Interviewer: The target is a type II toxin-antitoxin system HicB family antitoxin from Peptoniphilaceae.

Target sequence: MAISQDVKAYPIYLKKIDGFYAVWNDSIPIATQGKTLEEALYMAKDAIELMAYDAFCNGEKIIDPDENVETEDDYDFKNFVVCDLYRYVRLDNENKVKKNCTIPESLAKAAENRGINFSKVLTYALEKEMEMV

Starting minibinder: MNKYEEILEEMREAVEEFGDELEKIFLRPAEKIVEEKPGRISPPVEKVIDRIAGAFNNVKEVLEERRKQ

Here is the predicted structure of the unmutated complex.
Amino acid sequence: MAISQDVKAYPIYLKKIDGFYAVWNDSIPIATQGKTLEEALYMAKDAIELMAYDAFCNGEKIIDPDENVETEDDYDFKNFVVCDLYRYVRLDNENKVKKNCTIPESLAKAAENRGINFSKVLTYALEKEMEMV
Amino acid sequence: MNKYEEILEEMREAVEEFGDELEKIFLRPAEKIVEEKPGRISPPVEKVIDRIAGAFNNVKEVLEERRKQ
């Protein structure tokens, strides 16, 4: 099974500061903190996923990770966090509405015969029209 | 002046006193977000900015305590 194109590993940098960790990335602008390494890594992942959600809602793509990018600042650790770039999009999709529409009969019959999901196609087409993808 | 411009100005004032580490780790990403998203900060981006500001204040407090010692 291939990893989805929307799951990517991003570099992040951490510095330990008197009982907590500061964590940041320069290219996807985030900074956050955690009292433990685990919390700091989760908070960095979550922040990048929030930025990806904002980009999706604006019809943009978040930039791809670059393993070789470095920060100008001193750090104690360089780590990677695995981000699900559509996590928040999927969480937001629990509210759906019905819309009535009319389409050519022969197209509808052909689409039904191919097992096409009309709602999924319409959703994607609207997202594309609104420059969300 | 909106909330985020006030946050940035407070951070800039602290950077003058406490130095480059606060600037590079916290102020620069906050400025980059505001510059790249003019006029509207979405709820997810608000969370990111609020977290930057929170982490900034924690480090600032640590630096303030070190100056007293």
């Amino acid at each position: 099974m291939a990893i989805s194109q929307d799951v990517k590993a991003y570099p992040i940098y951490l510095k330990k500061i008197d009982g907590f960790y500061a964590v940041w990335n320069d290219s996807i602008p985030i900074a956050t903190q955690g009292k433990t390494l685990e919390e700091a890594l989760y908070m960095a992942k979550d922040a990048i996923e929030l930025m990806a959600y904002d980009a999706f809602c604006n019809g943009e793509k978040i930039i791809d990770p670059d393993e070789n990018v470095e920060t100008e600042d001193d750090y104690d650790f360089k780590n990677f966090v695995v981000c699900d770039l559509y996590r928040y999009v999927r969480l937001d999709n629990e509210n759906k509405v019905k819309k009535n529409c009319t389409i050519p009969e022969s197209l509808a019959k052909a689409a039904e015969n191919r097992g096409i999901n009309f709602s999924k196609v319409l959703t994607y087409a609207l997202e594309k029209e609104m420059e969300m993808v | 002046m909106n909330k985020y411009e006030e946050i940035l100005e407070e951070m800039r004032e602290a950077v003058e006193e406490f130095g480059d580490e606060l600037e590079k780790i916290f102020l620069r990403p906050a400025e980059k977000i505001v510059e790249e998203k003019p006029g509207r900060i979405s709820p997810p981006v608000e969370k990111v900015i609020d977290r930057i500001a929170g982490a900034f204040n924690n480090v600032k407090e640590v630096l303030e305590e070190r100056r007293k010692q």

Every structure and binding outcome here is a computed prediction, not a measurement.

What is the verdict on binder Arg51→Tyr: tighter, looser or the same?

Designer: Tighter, by prediction. In helix 3, arginine lies against target Met43 and forms a salt bridge with Asp46. Tyrosine keeps both partners, now hydrogen-bonding to Asp46, and adds target Thr32, Ala47 and Leu50. Its ring probably suits this largely nonpolar patch. This becomes the working design.

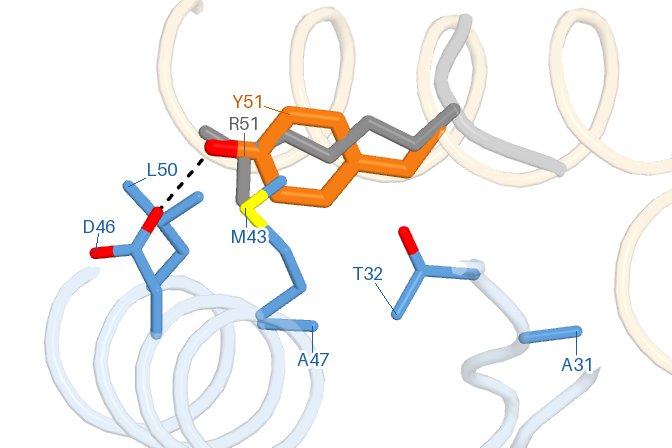
Arg51→Tyr, with the old side chain gray, the new one orange, and target residues including Met43, Asp46 and Leu50 blue. Only one of the repeated predictions is pictured each time, with dashes for its possible hydrogen bonds; a bond that most other predictions lack is treated as absent in the text.

Interviewer: Your call on Ser42→Thr + Glu65→Arg: keep, cut or indifferent?

Designer: Indifferent; predicted binding is about flat, so neither carries forward. Either hydroxyl at loop position 42 hydrogen-bonds to target Asp54, and neither residue at 65 holds a steady contact.

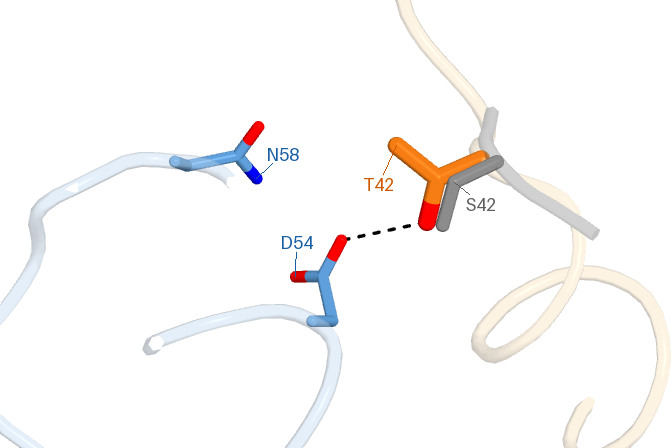
Ser42→Thr beside target Asp54 and Asn58.

Interviewer: How would Ile25→Met affect the interaction?

Designer: It likely wouldn't change it. Both hydrophobic side chains reach from helix 2 to target Trp24, although methionine gives up target Asp73. Isoleucine stays.

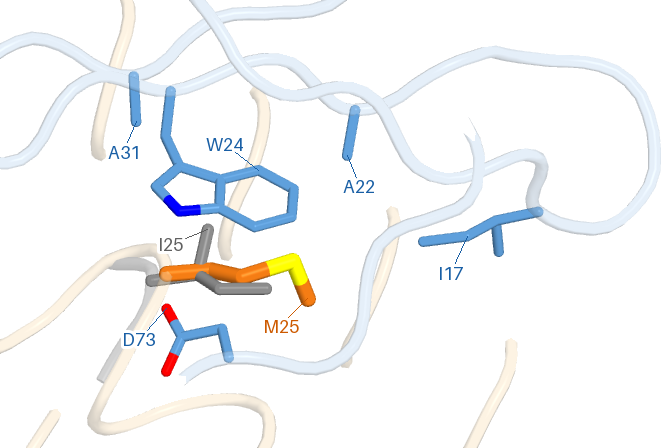
Ile25→Met near target Trp24 and Asp73.

Interviewer: How does binder Pro29→Leu fare against the working design?

Designer: Far worse, as modelled. This helix 2 proline rests against the target's own Pro29. With leucine there is no reliable pose, so a poor fit for the larger side chain is only an inference.

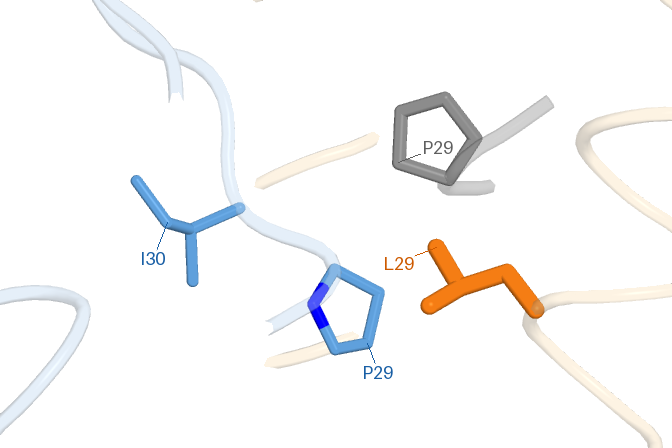
Pro29→Leu laid onto the earlier pose, beside target Pro29 and Ile30.

Interviewer: Is Phe26→Met expected to keep, gain or lose binding?

Designer: It is expected to gain. From helix 2, phenylalanine touches target Ala31, while methionine also reaches Ala22 and Trp24, perhaps because a flexible chain follows these strands better than a rigid ring. Binder Leu22 picks up target Ile17 and Ala22, though losses include binder Glu21's salt bridge to target Lys15. Met26 joins the working design.

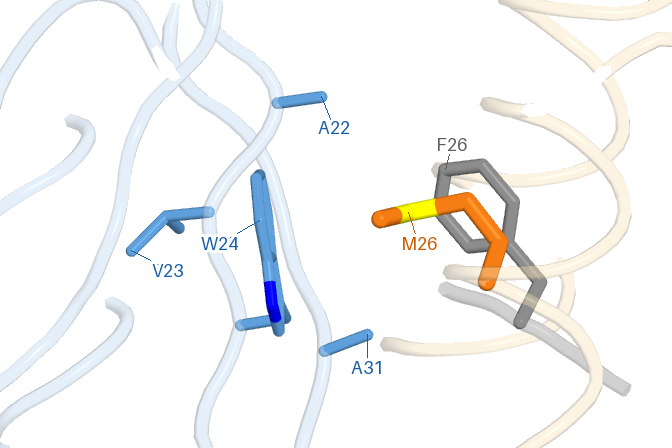
Phe26→Met beside target Ala22, Trp24 and Ala31.

Interviewer: Does Pro44→Leu + Asn58→Asp enhance binding?

Designer: No, predicted binding falls sharply, with no trustworthy pose. In helix 3, Pro44 sits against target Leu50, Tyr53 and Asp54, while binder Asn58 touches target Phe20 and hydrogen-bonds to Gln33. Either the added bulk or the new charge could be responsible.

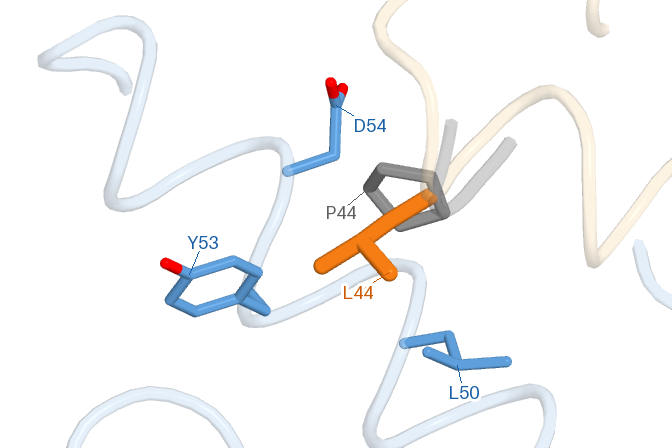
Pro44→Leu beside target Leu50, Tyr53 and Asp54.

Interviewer: Is Lys32→Arg + Ser42→Ile tighter, looser or the same?

Designer: Much looser in the prediction, and the binder's placement is uncertain. Lys32, in helix 2, hydrogen-bonds to the backbone of target Asp26. Isoleucine lacks the hydroxyl that Ser42 offers target Asp54, but this pair cannot separate the two effects.

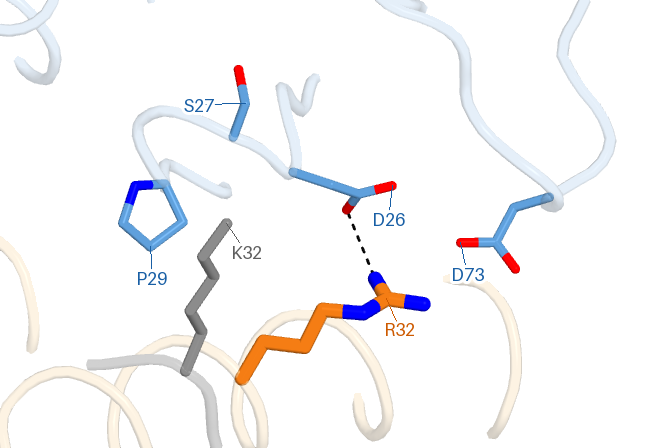
Lys32→Arg near target Asp26, Ser27 and Pro29.

Interviewer: Met26→Leu + Pro29→Leu: keep, cut or indifferent?

Designer: Cut; computed binding is far worse, and no dependable pose emerges. Met26 covers target Ala22, Trp24 and Ala31, and the proline meets target Pro29 and Ile30. Pro29→Leu is damaging alone, so this says little about leucine at 26.

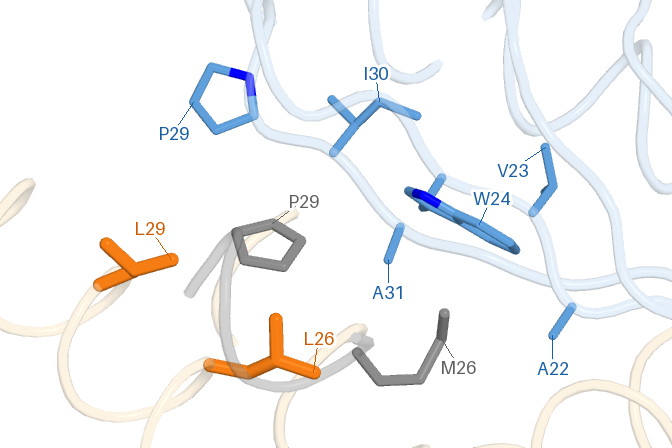
Met26→Leu + Pro29→Leu laid onto the earlier pose, near target Trp24, Pro29 and Ala31.

Interviewer: What would Lys32→Arg + Ile33→Val do to the interaction?

Designer: It is predicted to weaken it greatly. Arginine trades the backbone hydrogen bond to target Asp26 for a salt bridge, and both positions still touch target Pro29. However, binder Leu22 loses target Ala22, and Met26 loses target Trp24. Helix 2 may sit less snugly, through either change or both.

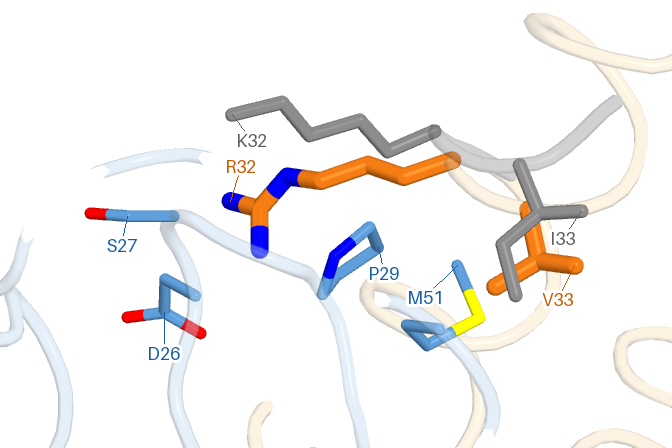
Lys32→Arg + Ile33→Val near target Asp26, Pro29 and Met51.

Interviewer: How does Tyr51→Trp + Ile52→Lys compare with the working design?

Designer: It fares far worse, and the prediction finds no convincing pose. Ile52, in helix 3, lies against target Ala31, and their backbones share a hydrogen bond. Lysine may bury a charge there, or tryptophan may crowd the tyrosine's patch.

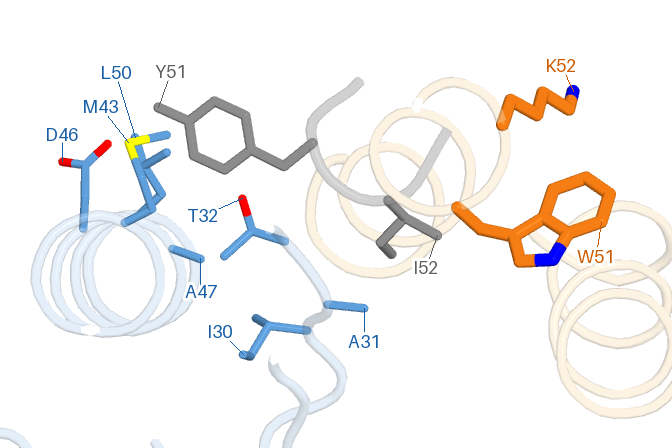
Tyr51→Trp + Ile52→Lys laid onto the earlier pose, near target Ala31, Met43 and Asp46.

Interviewer: With Met26 in place, should Pro29→Leu alone keep, gain or lose binding?

Designer: It is expected to lose a great deal. Leucine touches target Trp24 instead of target Pro29 and Ile30, the binder shifts, and its Leu22 and Met26 both leave target Ala22. Compact proline seems to help seat helix 2.

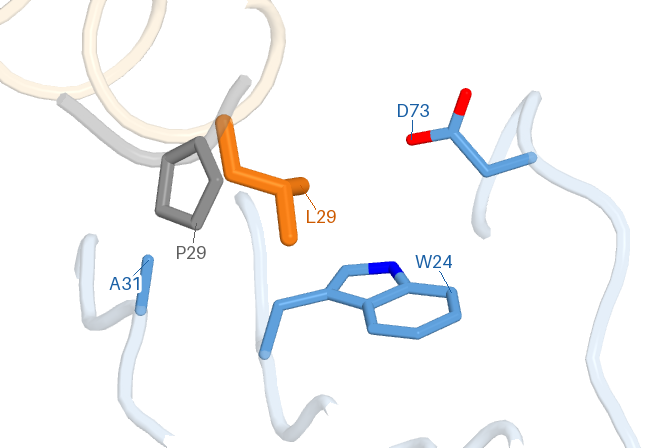
Pro29→Leu near target Trp24, Ala31 and Asp73, with the old binder laid onto the new pose.

Interviewer: Does Ile52→Met enhance binding?

Designer: No, it reduces predicted binding. The packing and backbone hydrogen bond with target Ala31 survive, and binder Ile33 even gains target Met51, so the contacts don't explain the loss.

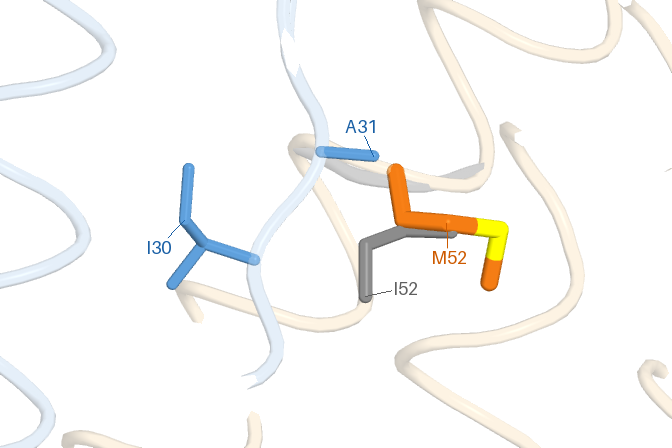
Ile52→Met beside target Ile30 and Ala31.

Interviewer: What is the verdict on Val59→Ala?

Designer: Looser, as modelled. Valine in helix 3 leans on target Phe20, whereas alanine only grazes Phe20 and Ile17. It is probably too short to cover that hydrophobic surface.

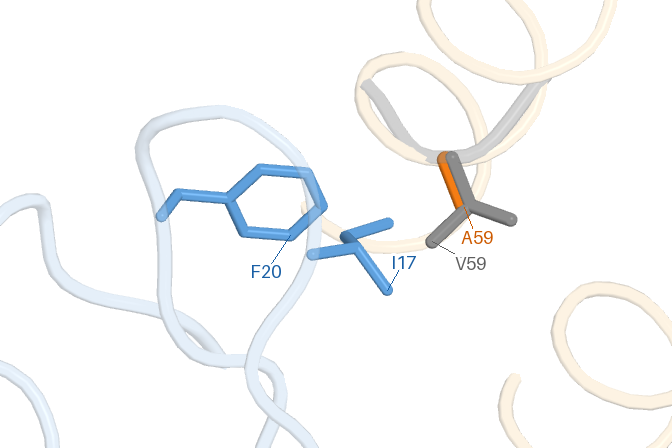
Val59→Ala beside target Ile17 and Phe20.

Interviewer: Your call on Asn58→Arg + Arg66→Gln?

Designer: Cut; predicted binding worsens greatly. Binder position 58 leaves target Phe20 and Gln33 and merely brushes Met51, while 66 loses its salt bridge to target Asp18. The binder shifts, suggesting that one or both original residues anchor this end of helix 3.

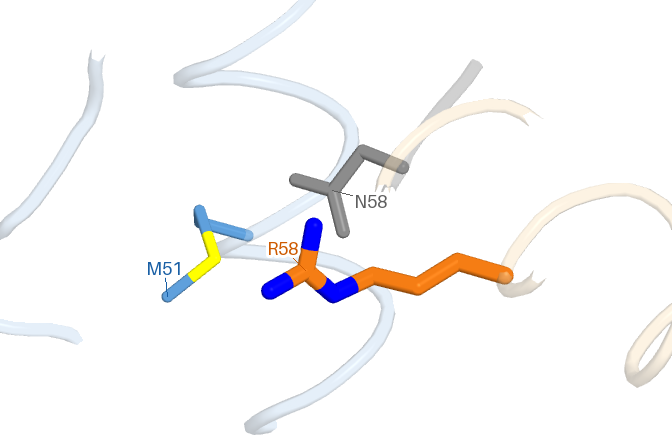
Asn58→Arg near target Met51, with the old binder laid onto the new pose.

Interviewer: How would Ile52→Arg affect the interaction?

Designer: It would weaken it severely, according to the prediction, leaving no credible pose. A long, charged side chain presumably fits badly where isoleucine meets nonpolar target Ala31.

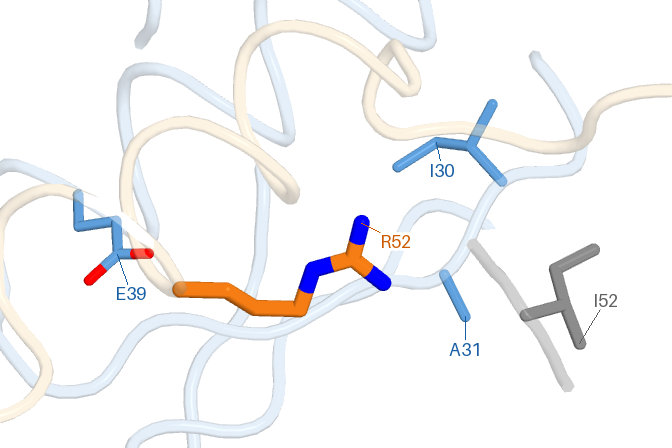
Ile52→Arg laid onto the earlier pose, near target Ile30, Ala31 and Glu39.

Interviewer: How does Ile52→Val fare?

Designer: Worse than the working design, by prediction. Valine keeps both interactions with target Ala31, so again the contacts give no clear cause. With methionine and arginine also falling short, I infer that isoleucine's size and shape matter along with its hydrophobicity.

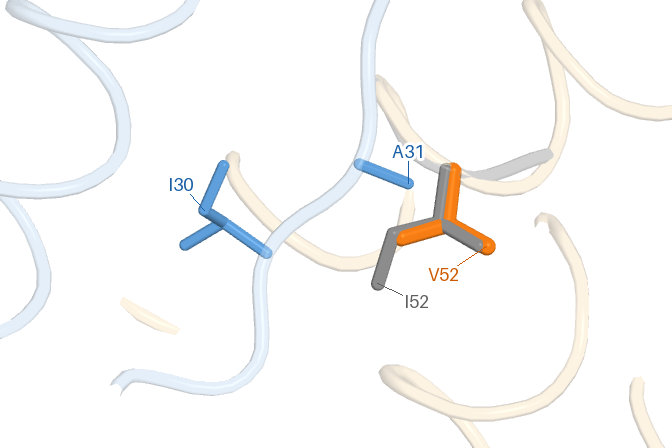
Ile52→Val beside target Ile30 and Ala31.

Interviewer: Is Arg28→Pro likely to keep, gain or lose binding?

Designer: A large loss is expected. Arginine's salt bridges to target Asp26 and Asp73 vanish, and binder Met26 comes away from target Trp24 and Ala31. Besides removing the charge, a second consecutive proline may distort helix 2.

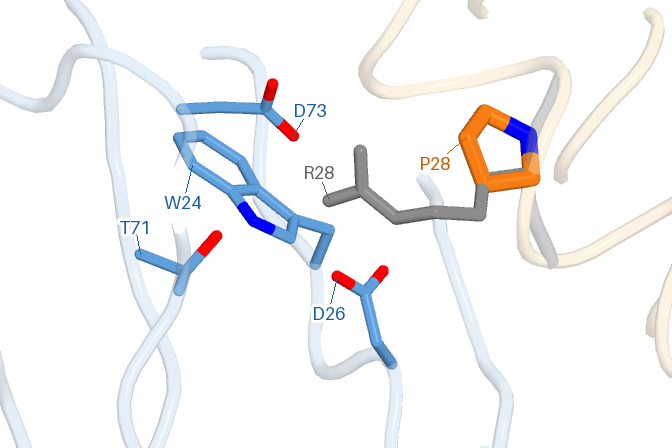
Arg28→Pro near target Trp24, Asp26 and Asp73.

Interviewer: Does Glu23→Leu + Asp50→Phe enhance binding?

Designer: Yes, it enhances predicted binding. Neither position 23 in helix 2 nor 50 in helix 3 steadily touches the target, before or after. Target Trp24 swaps binder Met26 for Leu22, and binder Glu21 no longer sits near the like-charged target Asp73. Shedding negative charge might suit this acidic target surface, but the contacts don't settle the cause or which change matters. Both join the working design.

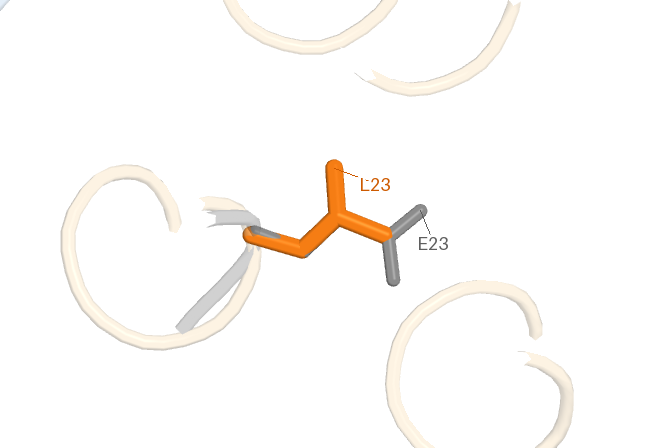
Glu23→Leu, with no target residue close enough to draw.

Interviewer: Is Gly54→Ser tighter, looser or the same?

Designer: About the same, as computed. Glycine in helix 3 scarcely reaches target Gln33, while serine hydrogen-bonds to it, perhaps only replacing a bond to water. Glycine stays.

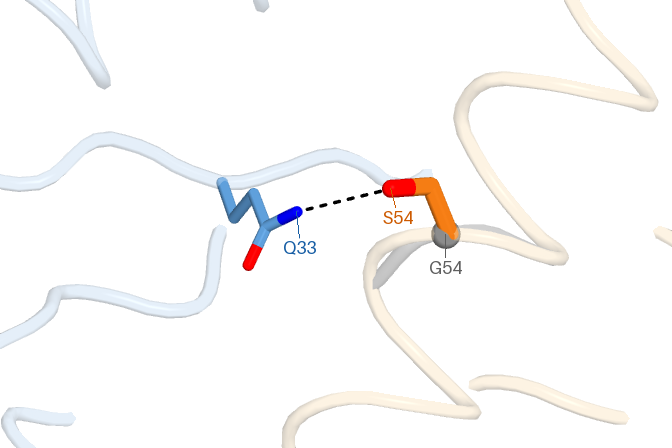
Gly54→Ser beside target Gln33.

Interviewer: Which design is best overall?

Designer: The one carrying Glu23→Leu + Phe26→Met + Asp50→Phe + Arg51→Tyr. It is predicted to bind far better than the start, with a confidently modelled interface.

Final sequence: MNKYEEILEEMREAVEEFGDELLKIMLRPAEKIVEEKPGRISPPVEKVIFYIAGAFNNVKEVLEERRKQ

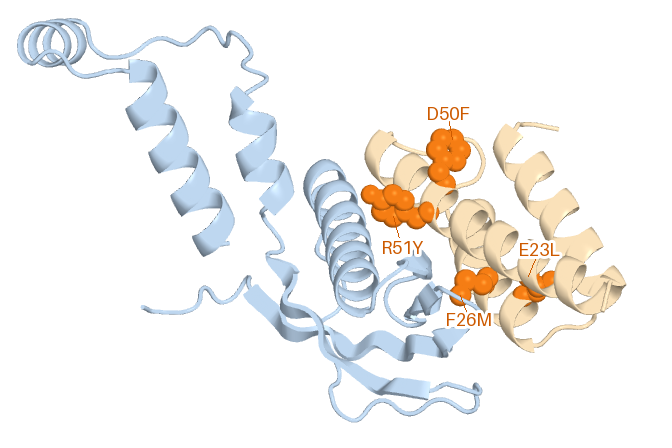
The final complex, with the target pale blue, the binder pale orange and the changed side chains as orange spheres.

Interviewer: What does this target want from a binder?

Designer: The predictions favor closely fitted nonpolar side chains. Binder Leu22, Ile25, Met26 and Ile52 cover the target strands around Ala22, Trp24 and Ala31, while binder Pro29 meets target Pro29 and Ile30. Binder Pro44, Val48 and Tyr51 line the target helix around Leu50, with tyrosine also bonding to target Asp46. Binder Val59 and Val62 cover target Phe20.

Around that core, they favor retaining polar partners: positive Arg28 for target Asp26 and Asp73, Arg66 for target Asp18, Lys37 and a hydroxyl at 42 for target Asp54, and binder Asn58 for target Gln33. They also favor the nonpolar pair at 23 and 50, despite its lack of direct contact.

They disfavor proline at 28, leucine at 29, alanine at 59 and every replacement tried at 52. The paired changes involving Lys32 or binder Asn58 also fare badly, though the blame there cannot be assigned to one residue.